User: A tyrosine near the C-terminal end of my target, a GLPGLI family protein from Winogradskyella, lies against both helices of a 77-residue minibinder. How is the site around it arranged?

Target: MKLIISLFIFIQSFFVFSQGQVEANDIAHQNWYQSQKIKDSLVVELIKINQNDSTFIATFKVSEKLWDSFVEEQFKLKFPEYESWETRREIYGSQFDMLNYQFMKLYCDLRIATLYDLFEE

Starting binder: SLRDLTTEELKDLGKALVPAFHRIYDAIGHAKKAVAESGSPEAIANLKALQAIHEAMDAVLKEIIQILKERSLRKKQ

Folding the sequences together gives this model.
């Protein structure tokens, strides 16, 4: 294969890889978004069920805050040099969006399981 | 009917749908890529079939949550 043809194939492979990462980021985004929709639906219905129980509502708000704080600390363990979303992409490369959505989905799915258990018999 | 399931069975089914949604979204993502690359009638039909499966799964999820809500409200009178 001539050198010029090999260079062209290499450049095309790099371009295809870049398009592939954009699609991978979108798939991870949609997977997280779907899990977030499930979680949001469970939260809404639990609040409606318990709207007249001020102790439940107050405790639930604290639970949501503590969960978000826990996830934030877990994020720092996984991405220890995160200063901003844009800076993080420069350090971790183009796949950072995918990795972040996968992280968010993991913890969203764990929370979903705990929320199902709050529905009564 | 989903209403014939116990509350525990509905909770288990709801939890099981989470990985099922993950799988259907992965399949839809790949099918979208196949449509973008080929545009073939077969690729388009496959994408539409997967989207229809996703819509059916979403309807099942909504029904599970509605039943769980109704049973919880009955307990609270």
């Amino acid at each position: 294969m001539k050198l010029i043809i090999s260079l062209f194939i290499f450049i095309q492979s790099f371009f295809v890889f870049s398009q592939g990462q954009v699609e991978a980021n979108d798939i991870a985004h949609q997977n997280w978004y779907q899990s977030q929709k499930i979680k949001d639906s469970l939260v809404v219905e639990l609040i409606k069920i318990n709207q007249n129980d001020s102790t439940f509502i107050a405790t639930f708000k604290v639970s949501e805050k503590l969960w978000d704080s826990f996830v934030e600390e877990q994020f720092k363990l996984k991405f220890p040099e995160y200063e901003s979303w844009e800076t993080r992409r420069e350090i971790y490369g183009s796949q950072f969006d995918m990795l972040n959505y996968q992280f968010m989905k993991l913890y969203c799915d764990l929370r979903i399981a705990t929320l199902y258990d709050l529905f009564e018999e | 009917s989903l209403r014939d399931l116990t509350t525990e069975e509905l909770k288990d089914l709801g939890k099981a749908l989470v990985p099922a949604f993950h799988r259907i979204y992965d399949a839809i993502g790949h099918a979208k890529k196949a449509v973008a690359e080929s545009g073939s009638p077969e690729a388009i039909a496959n994408l539409k079939a997967l989207q229809a499966i996703h819509e059916a799964m979403d309807a099942v999820l909504k029904e599970i949550i509605q039943i769980l809500k109704e049973r919880s409200l009955r307990k609270k009178q």

Model: That tyrosine is the target's Y116, met by K11 and K15 from binder helix 1 and L68 from helix 2. The mostly helical site also offers hydrophobic side chains such as I38 and I112, amides such as N31 and Q34, and charges such as E23, K105 and D109. None of these binders has been made or assayed, so every structure and outcome here is a prediction.

User: With the start as the current lead, what does Y25P+L73A do?

Model: It comes out far behind in the prediction. Binder Y25 rests against target Q30 and hydrogen-bonds to Q34, while binder L73 touches target I49. The changed binder cannot be placed reliably. Proline probably disrupts helix 1, though its effect cannot be separated from that of trimming L73.

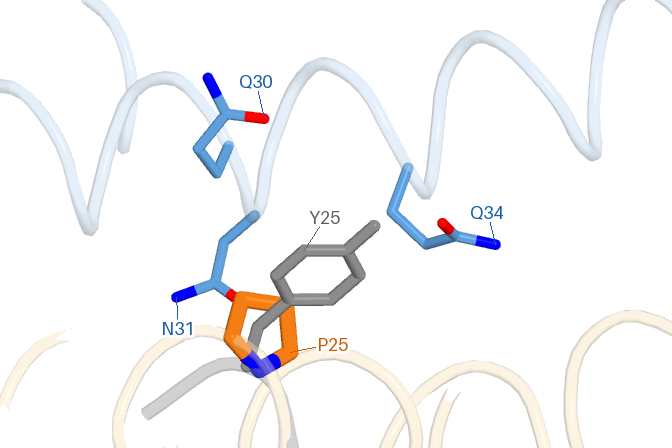
Y25P laid onto the earlier design's pose, with the old side chain gray, the new one orange and target Q30, N31 and Q34 blue. Here and below, any dashes link polar atoms that lie close in one sampled model; the text goes by what most predictions agree on, which may be fewer bonds.

User: What about T7H+K11A?

Model: The prediction puts this design far behind. Early in helix 1, binder T7 touches target E121, and binder K11 lies along target Y116 and F119, hydrogen-bonding to the latter's backbone. No dependable arrangement emerges afterward. Alanine cannot supply that bond, which may matter, but histidine could contribute too.

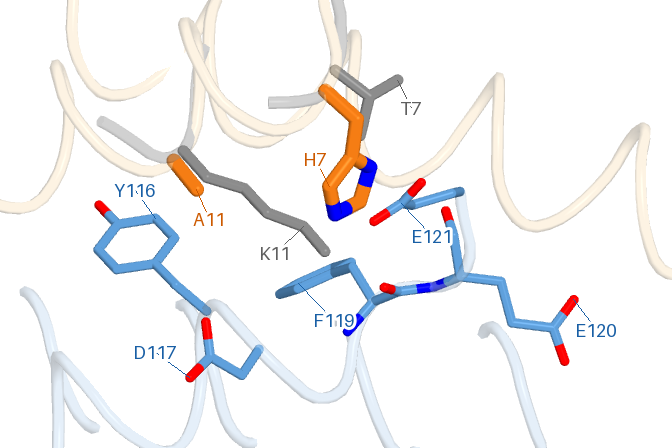
T7H+K11A beside target Y116, F119 and E121.

User: And K33R alone?

Model: It comes out about level, so the start remains the current lead. Arginine keeps lysine's salt bridge from helix 1 to target E23, as expected of another long, positive side chain. Elsewhere, binder H54 loses its hydrogen bond to target Q34, with no evident net cost.

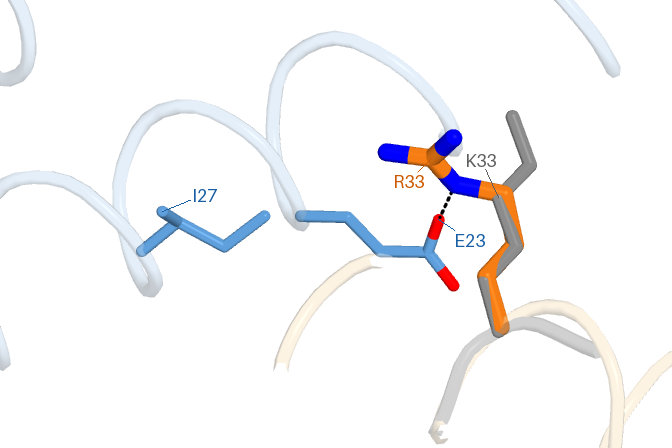
K33R with target E23 and I27.

User: How does H22D fare?

Model: H22D comes out ahead in the prediction and becomes the current lead. Histidine, midway along helix 1, leans against target N31 and K105, whereas aspartate forms a salt bridge with K105. That pairing appears to outweigh both the nearby negative charge of target D109 and the loss of binder H54's hydrogen bond to target Q34.

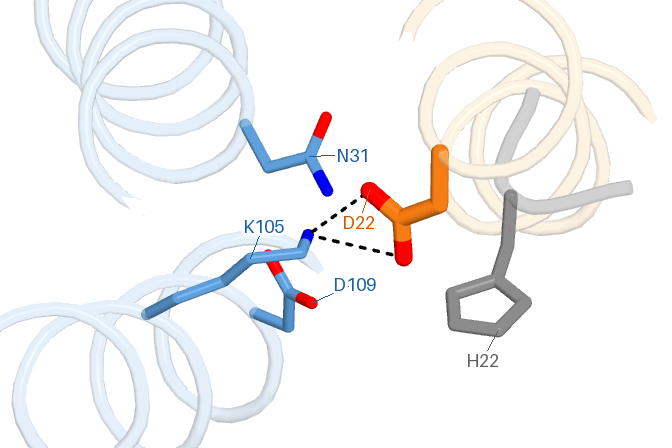
H22D among target N31, K105 and D109.

User: What happens on adding D26E+K33R?

Model: The pair comes out ahead, and both changes carry forward. Binder D26 hydrogen-bonds to target N31, while E26 only grazes I27 and N31. Binder K33 has no steady partner in the H22D design, and R33 restores the salt bridge to target E23. That may explain the gain, but K33R alone is level in the starting background, so neither change earns sole credit.

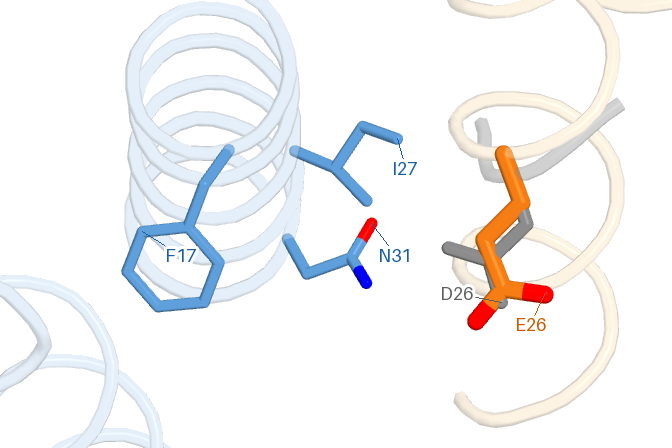
D26E near target I27 and N31.

User: Where does V18E+L73Y land?

Model: Far behind the current lead in the prediction. Binder V18 sits against target D109 and I112. Glutamate still reaches I112 but brings a negative charge next to D109, a likely source of repulsion. Binder Y73 also keeps little of leucine's contact with target I49, and binder K15 loses its salt bridge to target D117, so the cost may be shared.

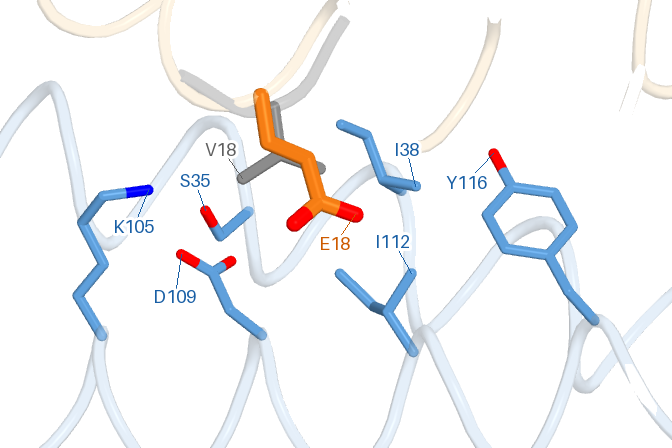
V18E with target residues including D109 and I112.

User: What does K11Q+R71M give?

Model: This design comes out behind. Binder Q11 hydrogen-bonds to the backbones of target Y116 and F119 but gives up lysine's close packing against F119. On helix 2, binder R71 and M71 both merely skim the target's tail. The lost packing may matter more than the added bond, although removing arginine's charge near that acidic tail could also count.

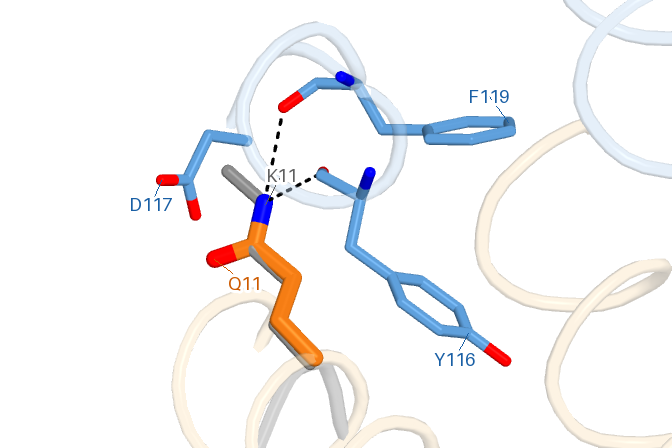
K11Q beside target Y116, D117 and F119.

User: And K69H+K76Y?

Model: In the prediction, it falls behind. Late in helix 2, binder K69 and K76 form salt bridges with target E45 and E120, respectively. Afterward, H69 hydrogen-bonds to target E45 and Y76 to target N50, but the bridges are gone. Poorer charge pairing is a plausible cause, with each change's share unknown.

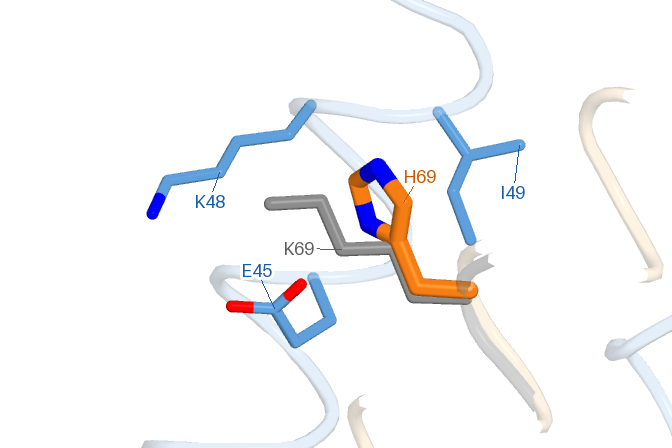
K69H with target E45, K48 and I49.

User: How about D22Y+K76E?

Model: It comes out far behind, with no trustworthy placement on the target. Tyrosine removes the binder charge that pairs with target K105, and glutamate reverses the one that pairs with target E120. Either could hurt, though that is inferred from the old contacts alone.

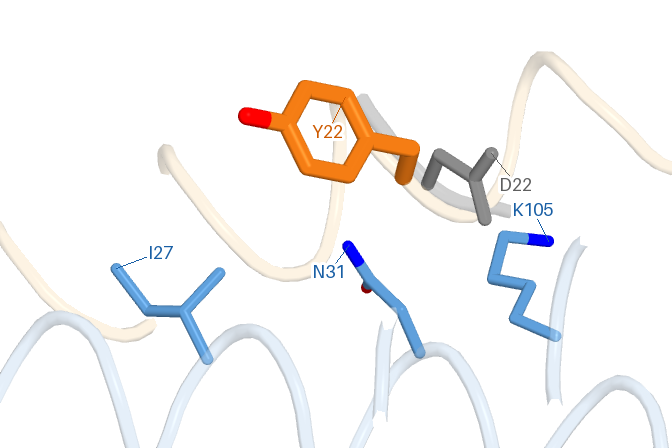
D22Y laid onto the earlier design's pose, near target I27, N31 and K105.

User: What follows from G14W+K15Y?

Model: The prediction leaves it far behind. In helix 1, binder G14 just brushes target Y116, while binder K15 lies against A113 and Y116 and pairs with D117 on the target. The new complex is too uncertain to read. Tryptophan may crowd a close approach that glycine allows, and tyrosine cannot keep the salt bridge.

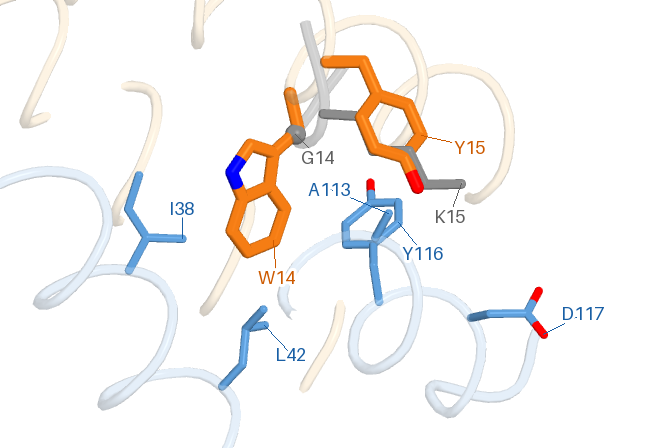
G14W+K15Y with target residues including A113, Y116 and D117.

User: What does L68F do by itself?

Model: L68F comes out far behind in the prediction. Phenylalanine meets target Y116 and F119, as leucine does, but its neighbors' contacts shift. Binder K69 loses target E45 and I49, and binder S72 loses its hydrogen bond to the target's E120 backbone, although binder K76 gains one to the I49 backbone. The larger, rigid ring seems to disturb how this end of helix 2 sits.

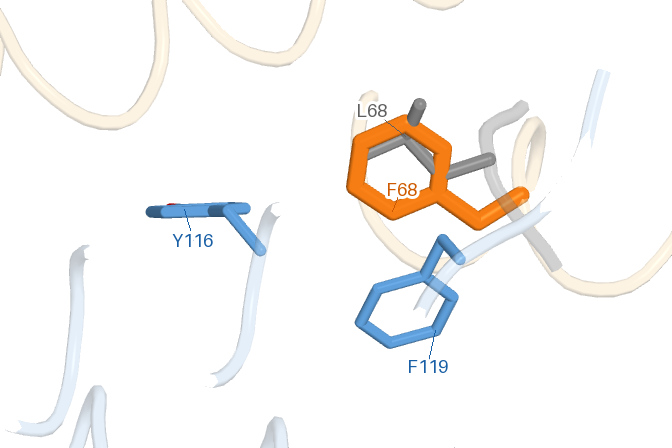
L68F beside target Y116 and F119.

User: And D22P+K76L?

Model: That pair lands far behind the current lead. It removes the binder's charged partners for target K105 and E120, along with a hydrogen bond to target N50, and the prediction settles on no reliable arrangement. Proline may additionally distort helix 1.

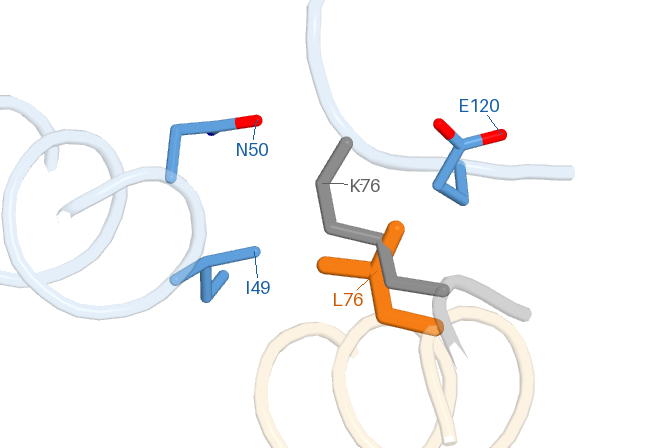
K76L with target I49, N50 and E120.

User: How does V18I+Y25L compare?

Model: It comes out ahead in the prediction and is now the current lead. Binder I18 keeps valine's contacts with target D109 and I112 while offering more hydrophobic surface. Binder L25 nestles against target N31 and Q34, giving up tyrosine's contact with Q30 and hydrogen bond to Q34. Binder H54 regains its bond to target Q34, while binder K15 loses its bridge to target D117. A closer fit is plausible, but neither change is isolated.

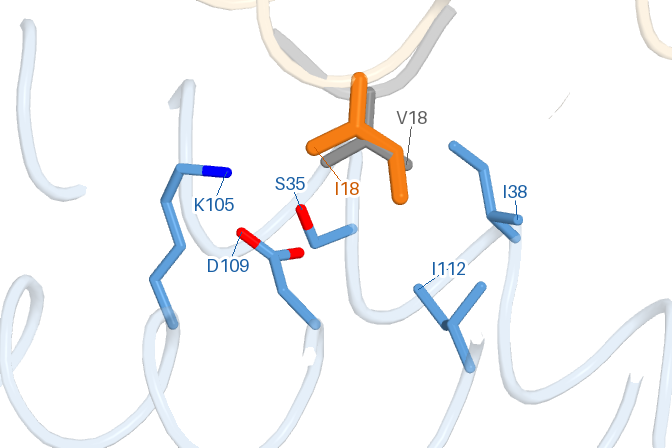
V18I among target residues including I38, D109 and I112.

User: From there, what about D22W+L25S?

Model: The design comes out far behind, and its position on the target is unresolved. Tryptophan puts a bulky neutral ring where binder D22 pairs with target K105. Serine offers much less surface than leucine to target N31 and Q34, and favors a helix less. Both could contribute.

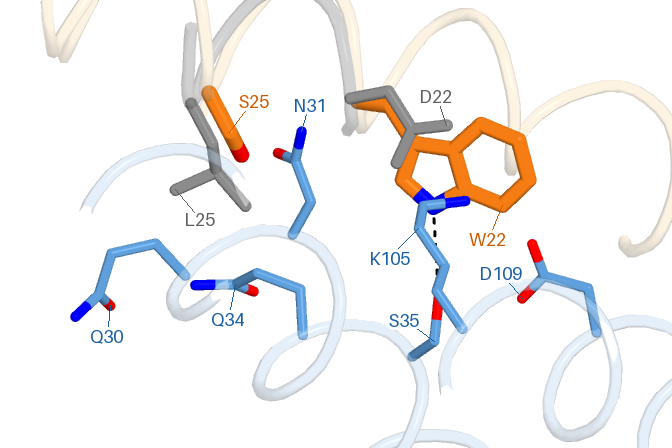
D22W+L25S with target residues including N31, Q34 and K105.

User: What is the result of K11L+L25A?

Model: It ends up far behind in the prediction. Binder L11 still touches target Y116 but loses lysine's backbone hydrogen bonds and its contact with F119. Binder A25 hardly reaches the target around N31. Binder K15 and K75 gain interactions with target D117 and E121, respectively, apparently too little to offset the shortened side chains.

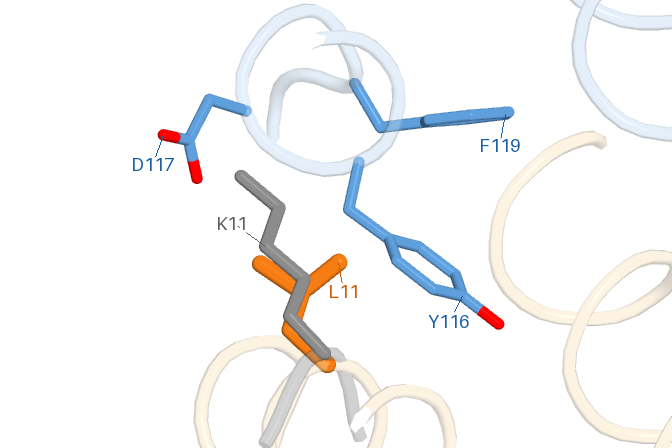
K11L beside target Y116, D117 and F119.

User: And G14Y on its own?

Model: G14Y comes out far behind. Where glycine scarcely meets target Y116, tyrosine presses against I38, I112 and Y116, and binder K75 gains contact with target E121. However, binder K11 loses its packing against target F119, and binder K15 leaves target A113. The ring may wedge helix 1 out of position despite making contacts of its own.

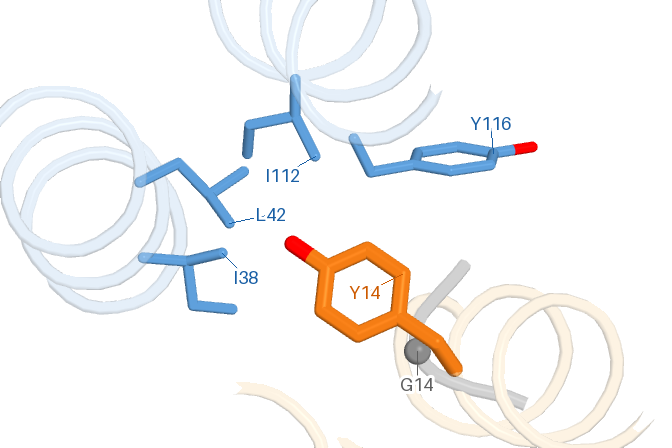
G14Y among target I38, L42, I112 and Y116.

User: What does K76N do?

Model: The prediction has it about level, and the current lead keeps K76. Lysine touches target I49, hydrogen-bonds to N50 and pairs with E120, whereas asparagine only brushes I49 and E120. Those interactions at the binder's tip therefore seem dispensable, which cautions against blaming position 76 for the earlier paired results.

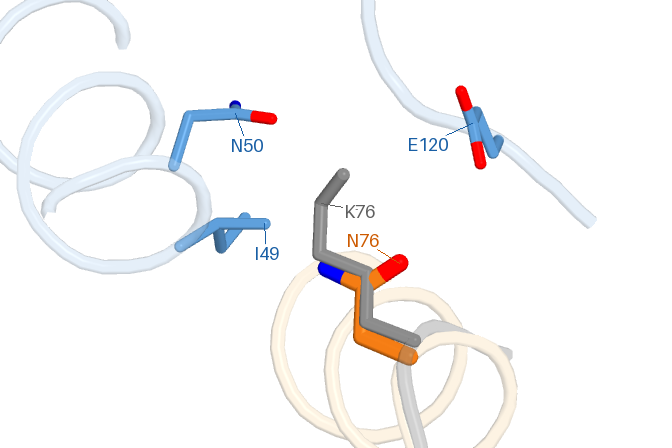
K76N near target I49, N50 and E120.

User: How about G14F+K76V?

Model: It comes out far behind, without a credible placement. Valine cannot make lysine's polar contacts with target N50 and E120, but asparagine loses them at little cost. Given G14Y, a ring crowding the space near target Y116 is the likelier cause, though this pair does not prove it.

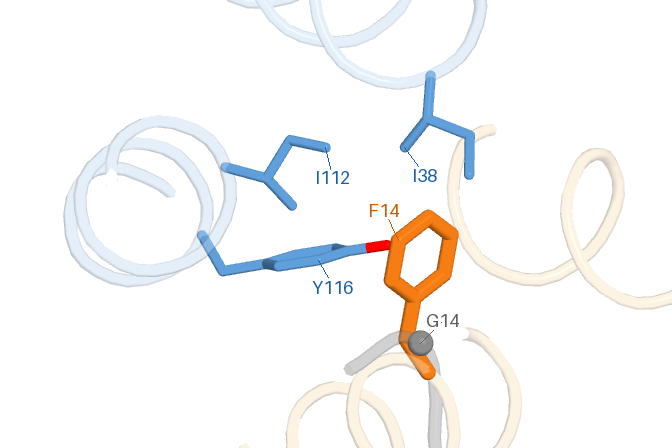
G14F laid onto the earlier design's pose, with target I38, I112 and Y116.

User: And K15R+L25Y?

Model: This design comes out far behind in the prediction. Binder R15 keeps lysine's contacts with target A113 and Y116, adding a hydrogen bond to the A113 backbone and a salt bridge to D117. Binder Y25 trades leucine's contact with target N31 for Q30 and hydrogen-bonds to Q34. These contacts look favorable and do not explain the result.

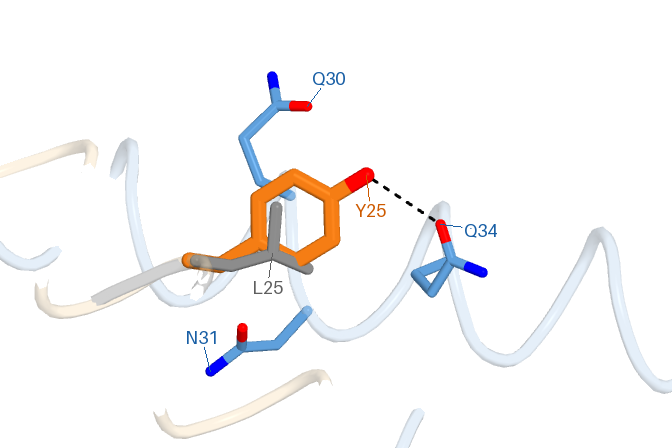
L25Y beside target Q30, N31 and Q34.

User: Which design ranks highest overall?

Model: The one carrying V18I+H22D+Y25L+D26E+K33R. It comes out far ahead of the start in the prediction, with a confidently modelled interface.

Its sequence is: SLRDLTTEELKDLGKALIPAFDRILEAIGHAKRAVAESGSPEAIANLKALQAIHEAMDAVLKEIIQILKERSLRKKQ

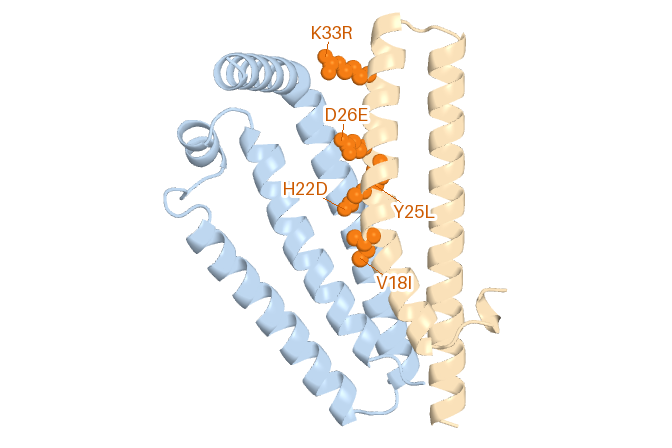
The whole final complex, with the target pale blue, the binder pale orange and the side chains that differ from the start as orange spheres.

User: So what does this target want from a binder?

Model: Along binder helix 1, the predictions favor aspartate at 22 facing target K105, the only gain traced to a single change. They favor aliphatic I18 and L25 together, against target I112 and the N31 and Q34 amides, and E26 with R33, toward target I27 and E23. They also favor keeping lysines at 11 and 15 beside target Y116, with K11 reaching the target backbone, though that evidence comes from paired changes. Position 14 does best as glycine among the residues tried.

On helix 2, the predictions prefer leucine to phenylalanine at 68, against target Y116 and F119, and may favor K69 opposite target E45, while position 76 tolerates asparagine. In the final model, binder F21, L61 and I65 cover the target's I38 and L42 patch, and binder H54 and D58 hydrogen-bond to target Q34, but no change probes these positions.

The designs the predictions disfavor carry aromatic rings at binder 14 or 68, proline within helix 1, an acid at 18, neutral replacements for D22 or very small side chains at 25. Added contacts alone do not ensure better predicted binding, especially when neighboring residues lose theirs.